Designing a minibinder against a GFA family protein

An aspartate lying among aromatic and sulfur-containing side chains marks the binding site on this target, a GFA family protein from Alphaproteobacteria. Nearby runs a stretch rich in methionine and proline. The binder is a helical miniprotein of 88 residues. All structures and binding outcomes here come from computational prediction rather than measurement.

Target sequence: MTAEQTEPRYWSGGCQCGAVRYKVEGPLDEVSVCYCRMCQKATGGAFGLFVKVAYDKITWTRGERKRFDSSNVGKRGFCEDCGTPLTWEFEHWLDVTVASFDEAAKIEPVVQMAMPMQFPWLWRLDAIDVRSDNADPEYANYLASVVSYQHPDHDTDSWTPKDAKP

Starting binder: SELIEAMARLSVEQHLEQGVSFEDLMEHARYMIDKWGLDELEEELEELEEFLEESDDYEELKERFIDLFEMITQAIYDKGNKEAMRIK

Folding the sequences together gives this model.
Amino acid sequence: MTAEQTEPRYWSGGCQCGAVRYKVEGPLDEVSVCYCRMCQKATGGAFGLFVKVAYDKITWTRGERKRFDSSNVGKRGFCEDCGTPLTWEFEHWLDVTVASFDEAAKIEPVVQMAMPMQFPWLWRLDAIDVRSDNADPEYANYLASVVSYQHPDHDTDSWTPKDAKP
Amino acid sequence: SELIEAMARLSVEQHLEQGVSFEDLMEHARYMIDKWGLDELEEELEELEEFLEESDDYEELKERFIDLFEMITQAIYDKGNKEAMRIK
Repeated sequence: MTAEQTEPRYWSGGCQCGAVRYKVEGPLDEVSVCYCRMCQKATGGAFGLFVKVAYDKITWTRGERKRFDSSNVGKRGFCEDCGTPLTWEFEHWLDVTVASFDEAAKIEPVVQMAMPMQFPWLWRLDAIDVRSDNADPEYANYLASVVSYQHPDHDTDSWTPKDAKP
Repeated sequence: SELIEAMARLSVEQHLEQGVSFEDLMEHARYMIDKWGLDELEEELEELEEFLEESDDYEELKERFIDLFEMITQAIYDKGNKEAMRIK
């Protein structure tokens, strides 16, 4: 049991390219999975995964998110430069995508929403074929040559993409 | 409630619009019934499964699946998961 003299914990995050970043004051509120069609399209995956955040608990520390009207009740924020989905924004709070947090793997959902809209095959993912580990040297060389241009999973004082490759 | 029916109808119609088969919807319904322990709905599931084997009537099948999904959604809501009907 620690003394309450410590400063508030902050959770940083942002888009893939580093143009838009934020920090959220912890402790984190409700973490949810939403299977609705709008979330499927907005995130490009089988569901949206979000942390509920009060508007006064988030600070945008770099850049500005772009937004579009997703429905009559919510806007969605994303990075204009790389497309990373960042928020679903309701009148009284916003949801921040878990995957845009730097420490995303530590953020586990506690509630599921819109379960009937879930893709019917989603629970069968553990039964589909796993790409075999074949010893194709051309593929191995390809993988070794890949250079990621992602912003690191922590705050930076400044960041530029590696547009000029060596 | 009317909200629960609306969610069920939206769910089934969205799946069908995307080309999900009635057989796949049956598997999805069975999955939800098993996951949430909705034993009270096993008879309804079995009746629809039998109808699916015997009928090609698309509109009748669609409405029966909507009815089943409504019962499932209602049962999940009754177990205290009020988020079953929310979307973002």

In the starting complex, the binder's first two helices lie against target residues Met115 through Trp123. Its tail ends in Lys88, which forms a salt bridge with that aspartate, Asp95, in a pocket lined by the target's Cys34, Phe50, Trp88 and Met113. Each design is made from, and compared with, the best sequence so far, called the reference.

The first design, Q14N/K88I, ranks far lower than the start. Binder Gln14 only grazes the target, whereas Lys88 fills the pocket, pairs with Asp95 and hydrogen-bonds to target Ser32. An isoleucine side chain can make neither polar interaction, which is the likelier cause, although the variant has no reliable pose to inspect.

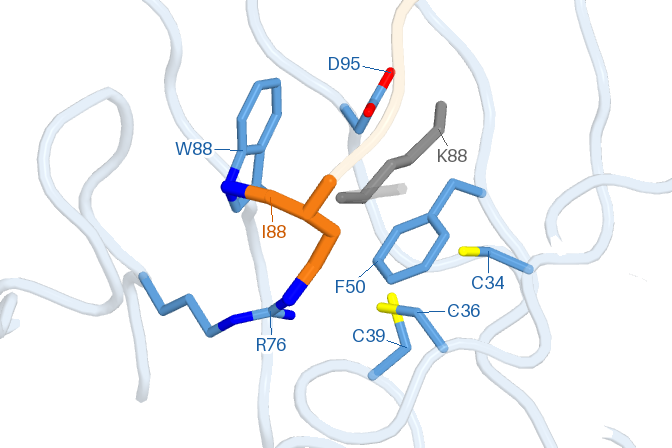
K88I beside target Phe50, Trp88 and Asp95, with the old side chain gray, the new one orange and target residues blue. Each close-up shows one of several predicted models, with close polar atoms joined by dashes; the discussion ignores those that don't recur across predictions.

Y31H/I87P is predicted to diminish binding. In the reference, Tyr31 on the second helix rests against target Trp123, and Ile87 in the tail against target Cys36. Histidine offers less nonpolar surface, and proline may constrain the backbone beside the pocket, but the variant's placement is too uncertain to confirm either explanation.

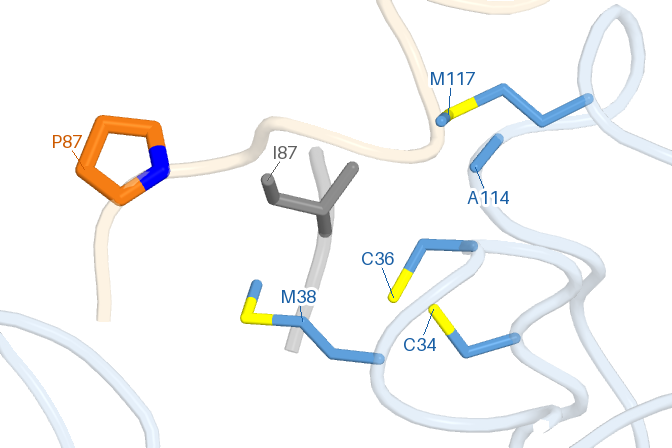
I87P near target Cys34, Cys36 and Met38, with the variant superimposed on the reference pose.

With S11A/L38N, computed binding goes up sharply, and this design becomes the reference. Ser11 on the first helix touches target Pro116, while Ala11 touches Met117 as well. Alanine favors a helix and plausibly suits these nonpolar neighbors better than a hydroxyl does. The binder's Thr73 and Ile76 also come to rest on target Pro116 and Met115, respectively. Binder loop position 38 makes no lasting contact in either form, though an indirect contribution remains possible.

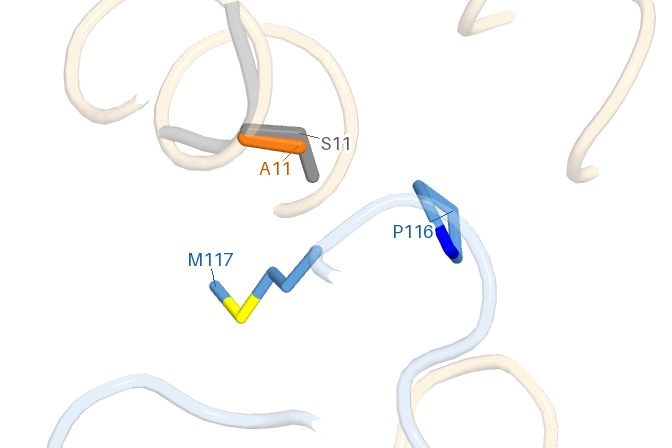
S11A beside target Pro116 and Met117.

A11V/N81H underperforms the new reference in silico. Val11 keeps alanine's partners, but nearby binder His15 loses its hydrogen bond to the backbone of target Pro116, suggesting that the branched side chain shifts the helix. In the tail, His81 gives up asparagine's hydrogen bond to the backbone of target Gln112. Either loss could matter.

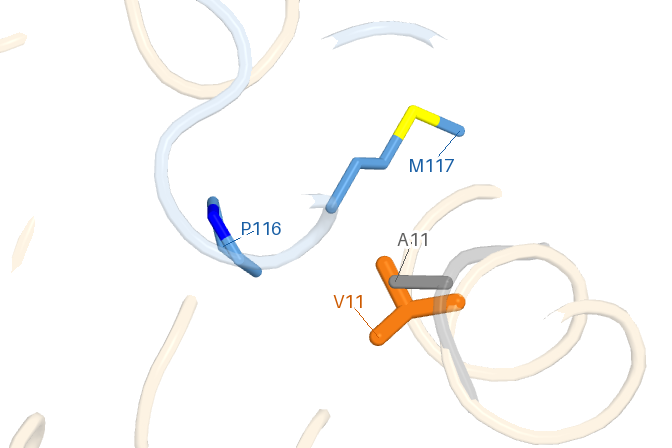
A11V beside target Pro116 and Met117.

L3E/Q18M/K88H is predicted to boost binding, and all three mutations carry forward. His88 trades lysine's salt bridge for a hydrogen bond to target Asp95, losing Ser32 but adding Cys39. A polar ring seems well matched to a pocket that is both aromatic and acidic. On the first helix, Met18 keeps glutamine's packing against target Arg37 and also reaches Phe119, while binder position 3 stays off the interface. The gain cannot be assigned to any one mutation.

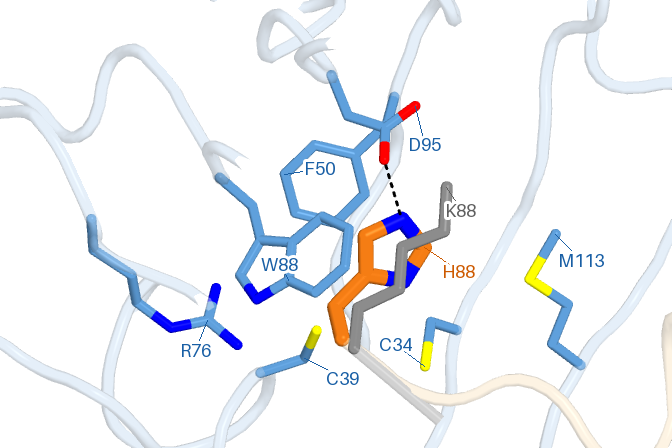
K88H among target Cys34, Cys39, Phe50, Trp88 and Asp95.

Computed binding goes down steeply with Q14Y/M18Q. Tyr14 on the first helix adds target Met117 to glutamine's contact with Arg37, but the restored Gln18 holds neither Arg37 nor Phe119. Binder Met32 also leaves target Pro116. The bulky tyrosine may disturb more packing than it supplies.

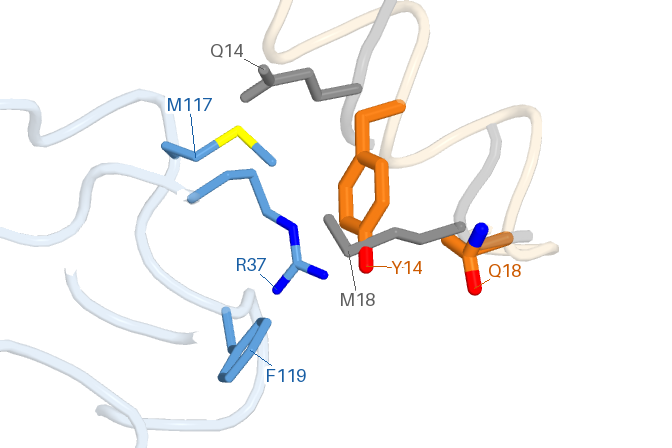
Q14Y/M18Q with target Arg37, Met117 and Phe119.

L10Y/H88R ranks lower than the reference. Tyr10 on the first helix retains leucine's contact with target Met117 and adds a hydrogen bond to the Arg37 backbone. Arg88 occupies the pocket, forming a salt bridge with target Asp95, but lacks histidine's backbone hydrogen bond to target Trp88. These mostly favorable contacts do not readily explain the decline.

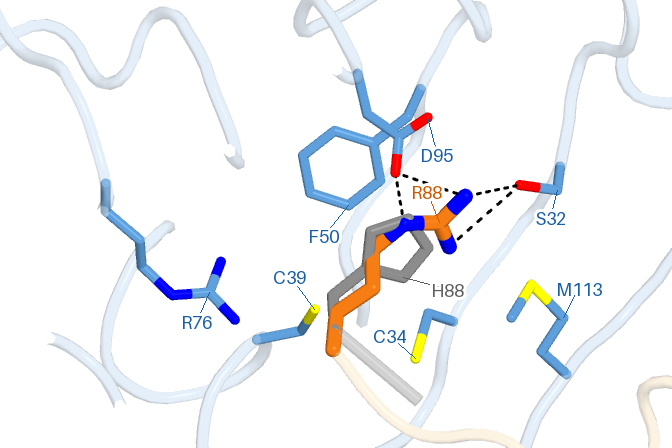
H88R among target Ser32, Phe50, Arg76 and Asp95.

L10K/R86L is predicted to be harmless but no help, so the reference stands. Lys10 lets go of target Met117, which binder Gln14 now touches. In the tail, Leu86 keeps arginine's contact with target Trp93 and adds Phe90. The changes may offset one another, or both positions may simply be tolerant.

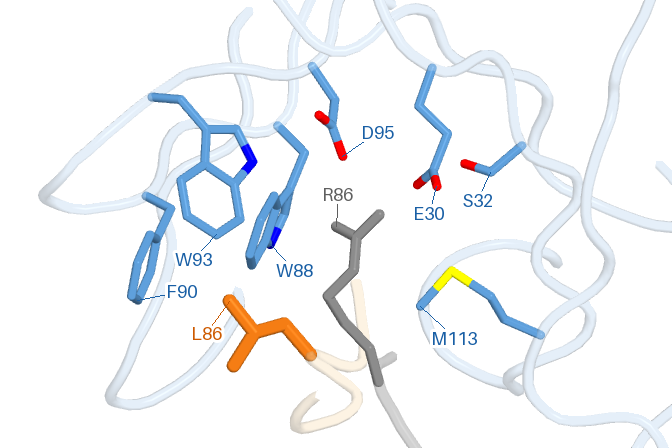
R86L near target Trp88, Phe90 and Trp93.

L10G/Y31L is predicted to be very harmful. Gly10 has no side chain to lay against target Met117, while Leu31 still meets target Trp123. Since Lys10 loses the same Met117 contact without a net penalty, likelier causes are glycine's tendency to destabilize a helix and the loss of the aromatic ring at binder position 31.

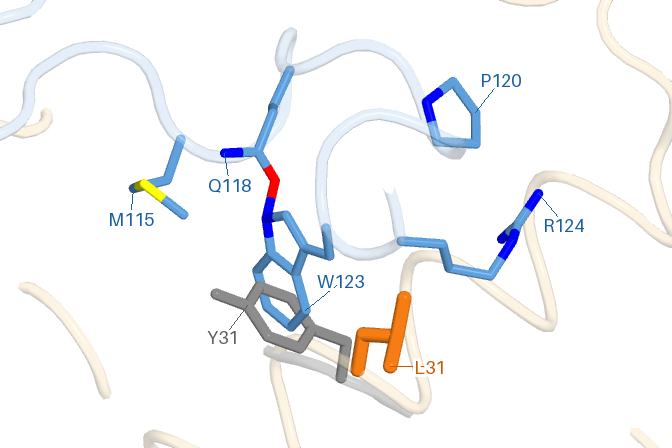
Y31L near target Met115, Pro120 and Trp123.

L10E/H28Y/I87T ranks about level with the reference and is not kept. On the second helix, Tyr28 extends histidine's contacts with target Gln118 and Pro120 to Pro116 and Trp123, and hydrogen-bonds to Gln118 and the Met115 backbone. However, binder Met32 loses Met115 and Pro116, so the larger ring may merely take over its neighbor's work. Glu10 and Thr87 preserve the contacts with target Met117 and Cys36, respectively.

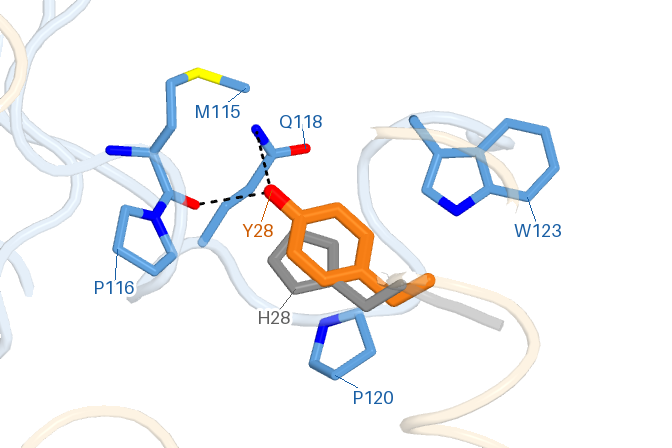
H28Y among target Met115, Pro116, Gln118, Pro120 and Trp123.

M18Q/R86Y leaves computed binding about the same, and the reference stays. Gln18 loses target Phe119 but hydrogen-bonds to Arg37, while Tyr86 spreads from target Trp93 onto Trp88 and Met113. Glutamine at 18 is thus acceptable in this setting, which hints that Tyr14 contributes to the steep drop with Q14Y/M18Q, unless Tyr86 is compensating here.

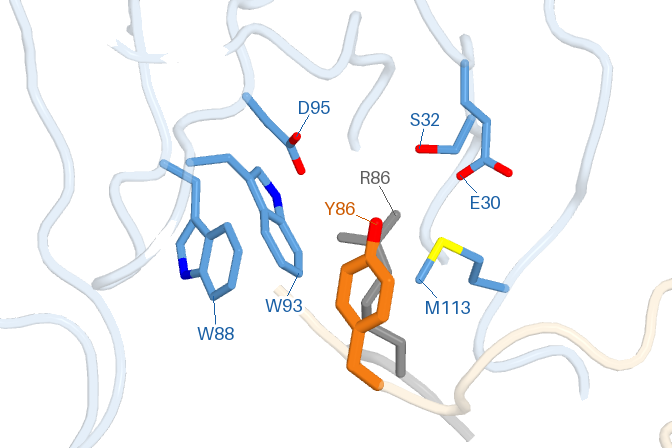
R86Y near target Trp88, Trp93 and Met113.

N81Y/E83D/H88R underperforms by a wide margin in silico. Binder position 81 has no persistent partner before or after. Asp83 gains a backbone hydrogen bond with target Ala114 but brings its negative charge near Glu30. Arg88 again pairs with target Asp95, and binder Met32 slips off target Met115. Charge repulsion may contribute, and a second decline with arginine suggests that it suits the pocket less well than histidine.

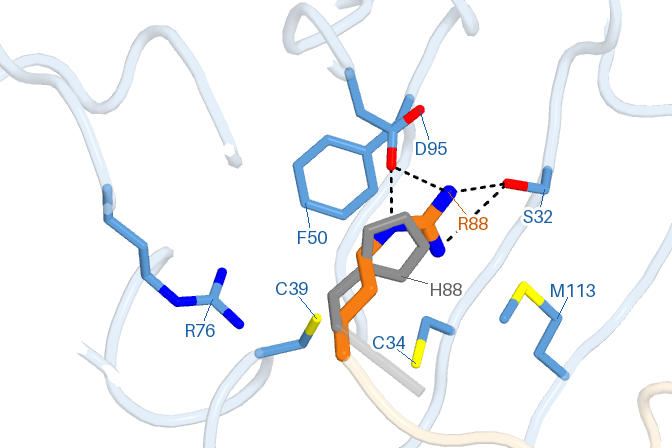
H88R with target Ser32, Cys34, Cys39 and Asp95.

F69Y/A84V outperforms the reference in silico and replaces it. In the tail, Ala84 only brushes target Ala114, whereas the larger Val84 reaches Pro116. Tyr69 on the fourth helix lies against that same proline, as phenylalanine does, although binder Met32 loses it. Added nonpolar packing from valine is a reasonable explanation, but the two mutations are not tested separately.

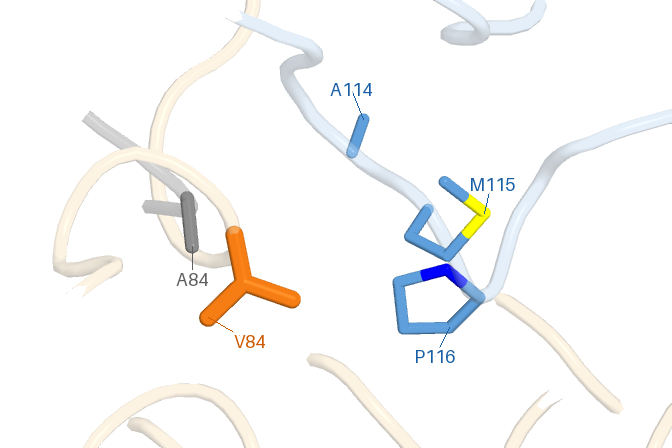
A84V beside target Ala114, Met115 and Pro116.

H15Y/I87V is predicted to be harmful. His15 on the first helix hydrogen-bonds to the backbone of target Pro116, whereas Tyr15 bonds to Gln40 and the Met117 backbone. Binder Met18, Val20 and His28 each lose a packing partner, as though the longer ring pries them away. Val87 keeps target Cys36 and adds Met117, making it the less likely cause.

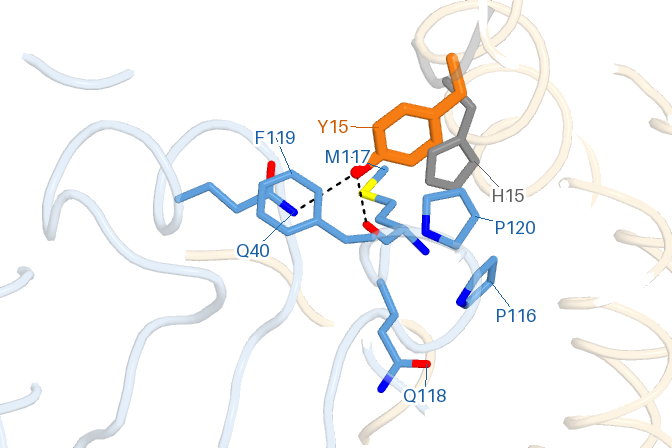
H15Y among target Gln40, Pro116, Met117, Phe119 and Pro120.

A11I/V20L/R86I ranks far lower. Ile11 still touches target Pro116 and Met117, loop residue Leu20 still touches Pro120, and Ile86 moves from target Met113 to Trp88, Phe90 and Trp93. Meanwhile, binder Met7, His15 and Tyr69 lose packing against Met117, Pro120 and Pro116, respectively. Taken with the Val11 design, this suggests crowding at position 11, though neither design isolates it.

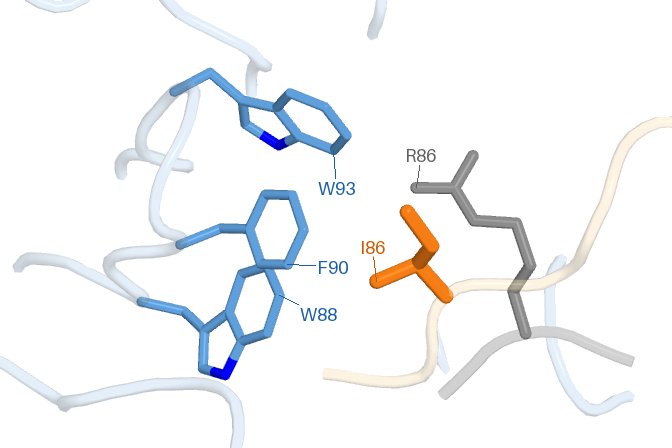
R86I near target Trp88, Phe90 and Trp93, with the reference binder superimposed on the new pose.

M7F/R86F is predicted to be neutral and is set aside. Phe7 on the first helix adds target Ala114 and Pro116 to methionine's contact with Met117, and Phe86 adds target Trp88 and Trp93 to arginine's contact with Met113. Binder Thr73 loses Pro116 and His88 loses Met113, so the rings appear to redistribute packing without improving it.

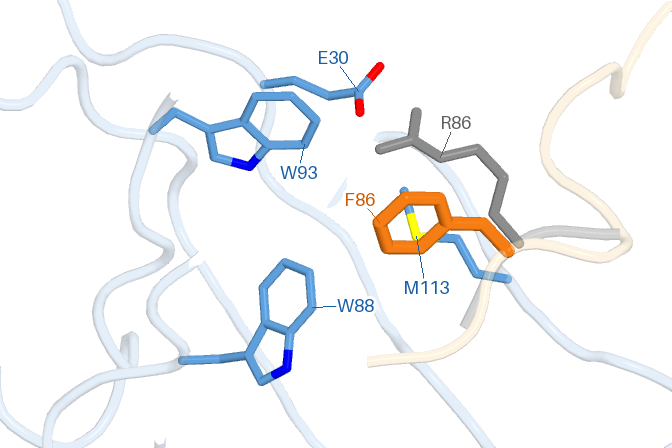
R86F near target Trp88, Trp93 and Met113.

With W36F/H88I, computed binding goes down. Phe36 on the second helix preserves tryptophan's contact with target Met115. Ile88, however, loses the pocket and the hydrogen bond to Asp95, merely skimming target Met38 and Trp88. The vacated pocket is the probable cause, consistent with the earlier Ile88 design.

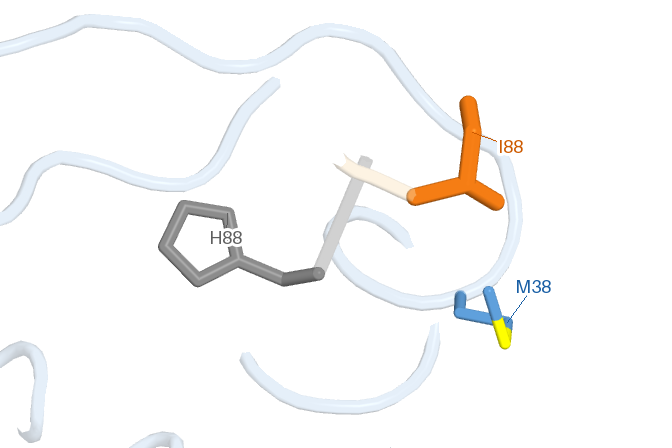
H88I near target Met38, with the reference binder superimposed on the new pose.

E27D/N81E/E83A ranks about the same as the reference, which is retained. Binder position 27 only grazes target Trp123 with either acid, and Glu81 loses asparagine's faint contacts with Val111 and Gln112. Ala83 removes a like charge near target Glu30 but also gives up packing against Val111 and Met113, effects that may cancel.

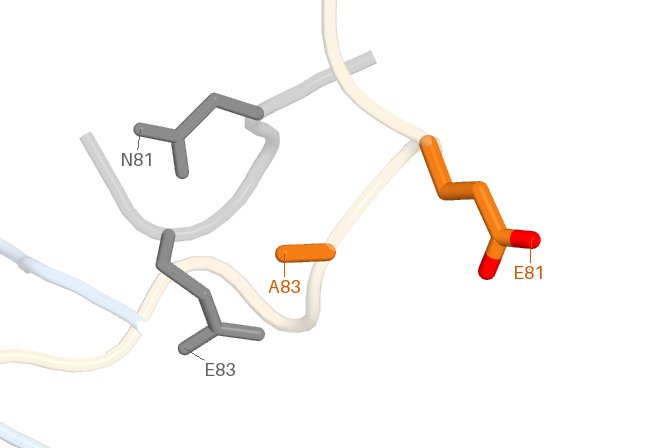
E83A and N81E, with the reference binder superimposed on the new pose and no target residue close enough to draw.

The best design overall is therefore the reference established by F69Y/A84V, which carries L3E/S11A/Q18M/L38N/F69Y/A84V/K88H. It ranks far higher than the start, and its interface is predicted with confidence.

Final binder: SEEIEAMARLAVEQHLEMGVSFEDLMEHARYMIDKWGNDELEEELEELEEFLEESDDYEELKERFIDLYEMITQAIYDKGNKEVMRIH

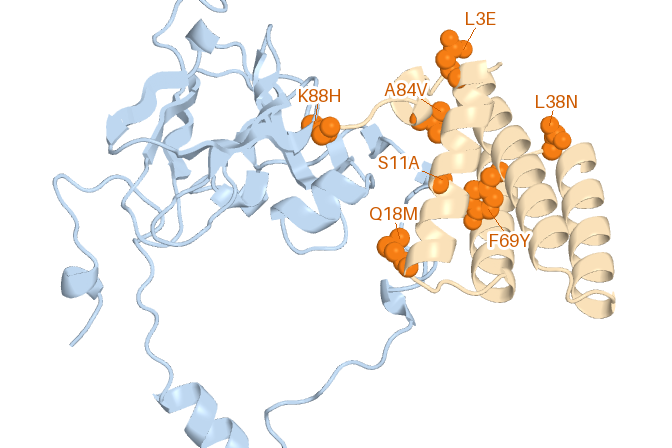
The final complex, with the target pale blue, the binder pale orange and side chains that differ from the start as orange spheres.

The predictions favor a binder that holds two parts of this target. In the pocket around target Asp95, they favor a side chain at binder position 88 that both packs and hydrogen-bonds. The best designs have histidine there, and every design with isoleucine or arginine ranks lower than its reference. Along target Met115 to Trp123, they favor close, largely nonpolar packing: a small alanine at binder position 11, histidine at 15 to bond with the backbone, methionine at 18 (though glutamine can serve), tyrosine at 31, and Val84 with Tyr69 against the target's Pro116.

Binder positions 10 and 86 accept varied side chains, and larger rings at 7, 28 and 86 add contacts without a predicted gain. The predictions disfavor designs with branched residues at 11, tyrosine at 14 or 15, glycine at 10 or proline at 87. Because these mutations all arrive in combinations, each preference is an inference, but together they favor side chains that fit without displacing their neighbors from the target.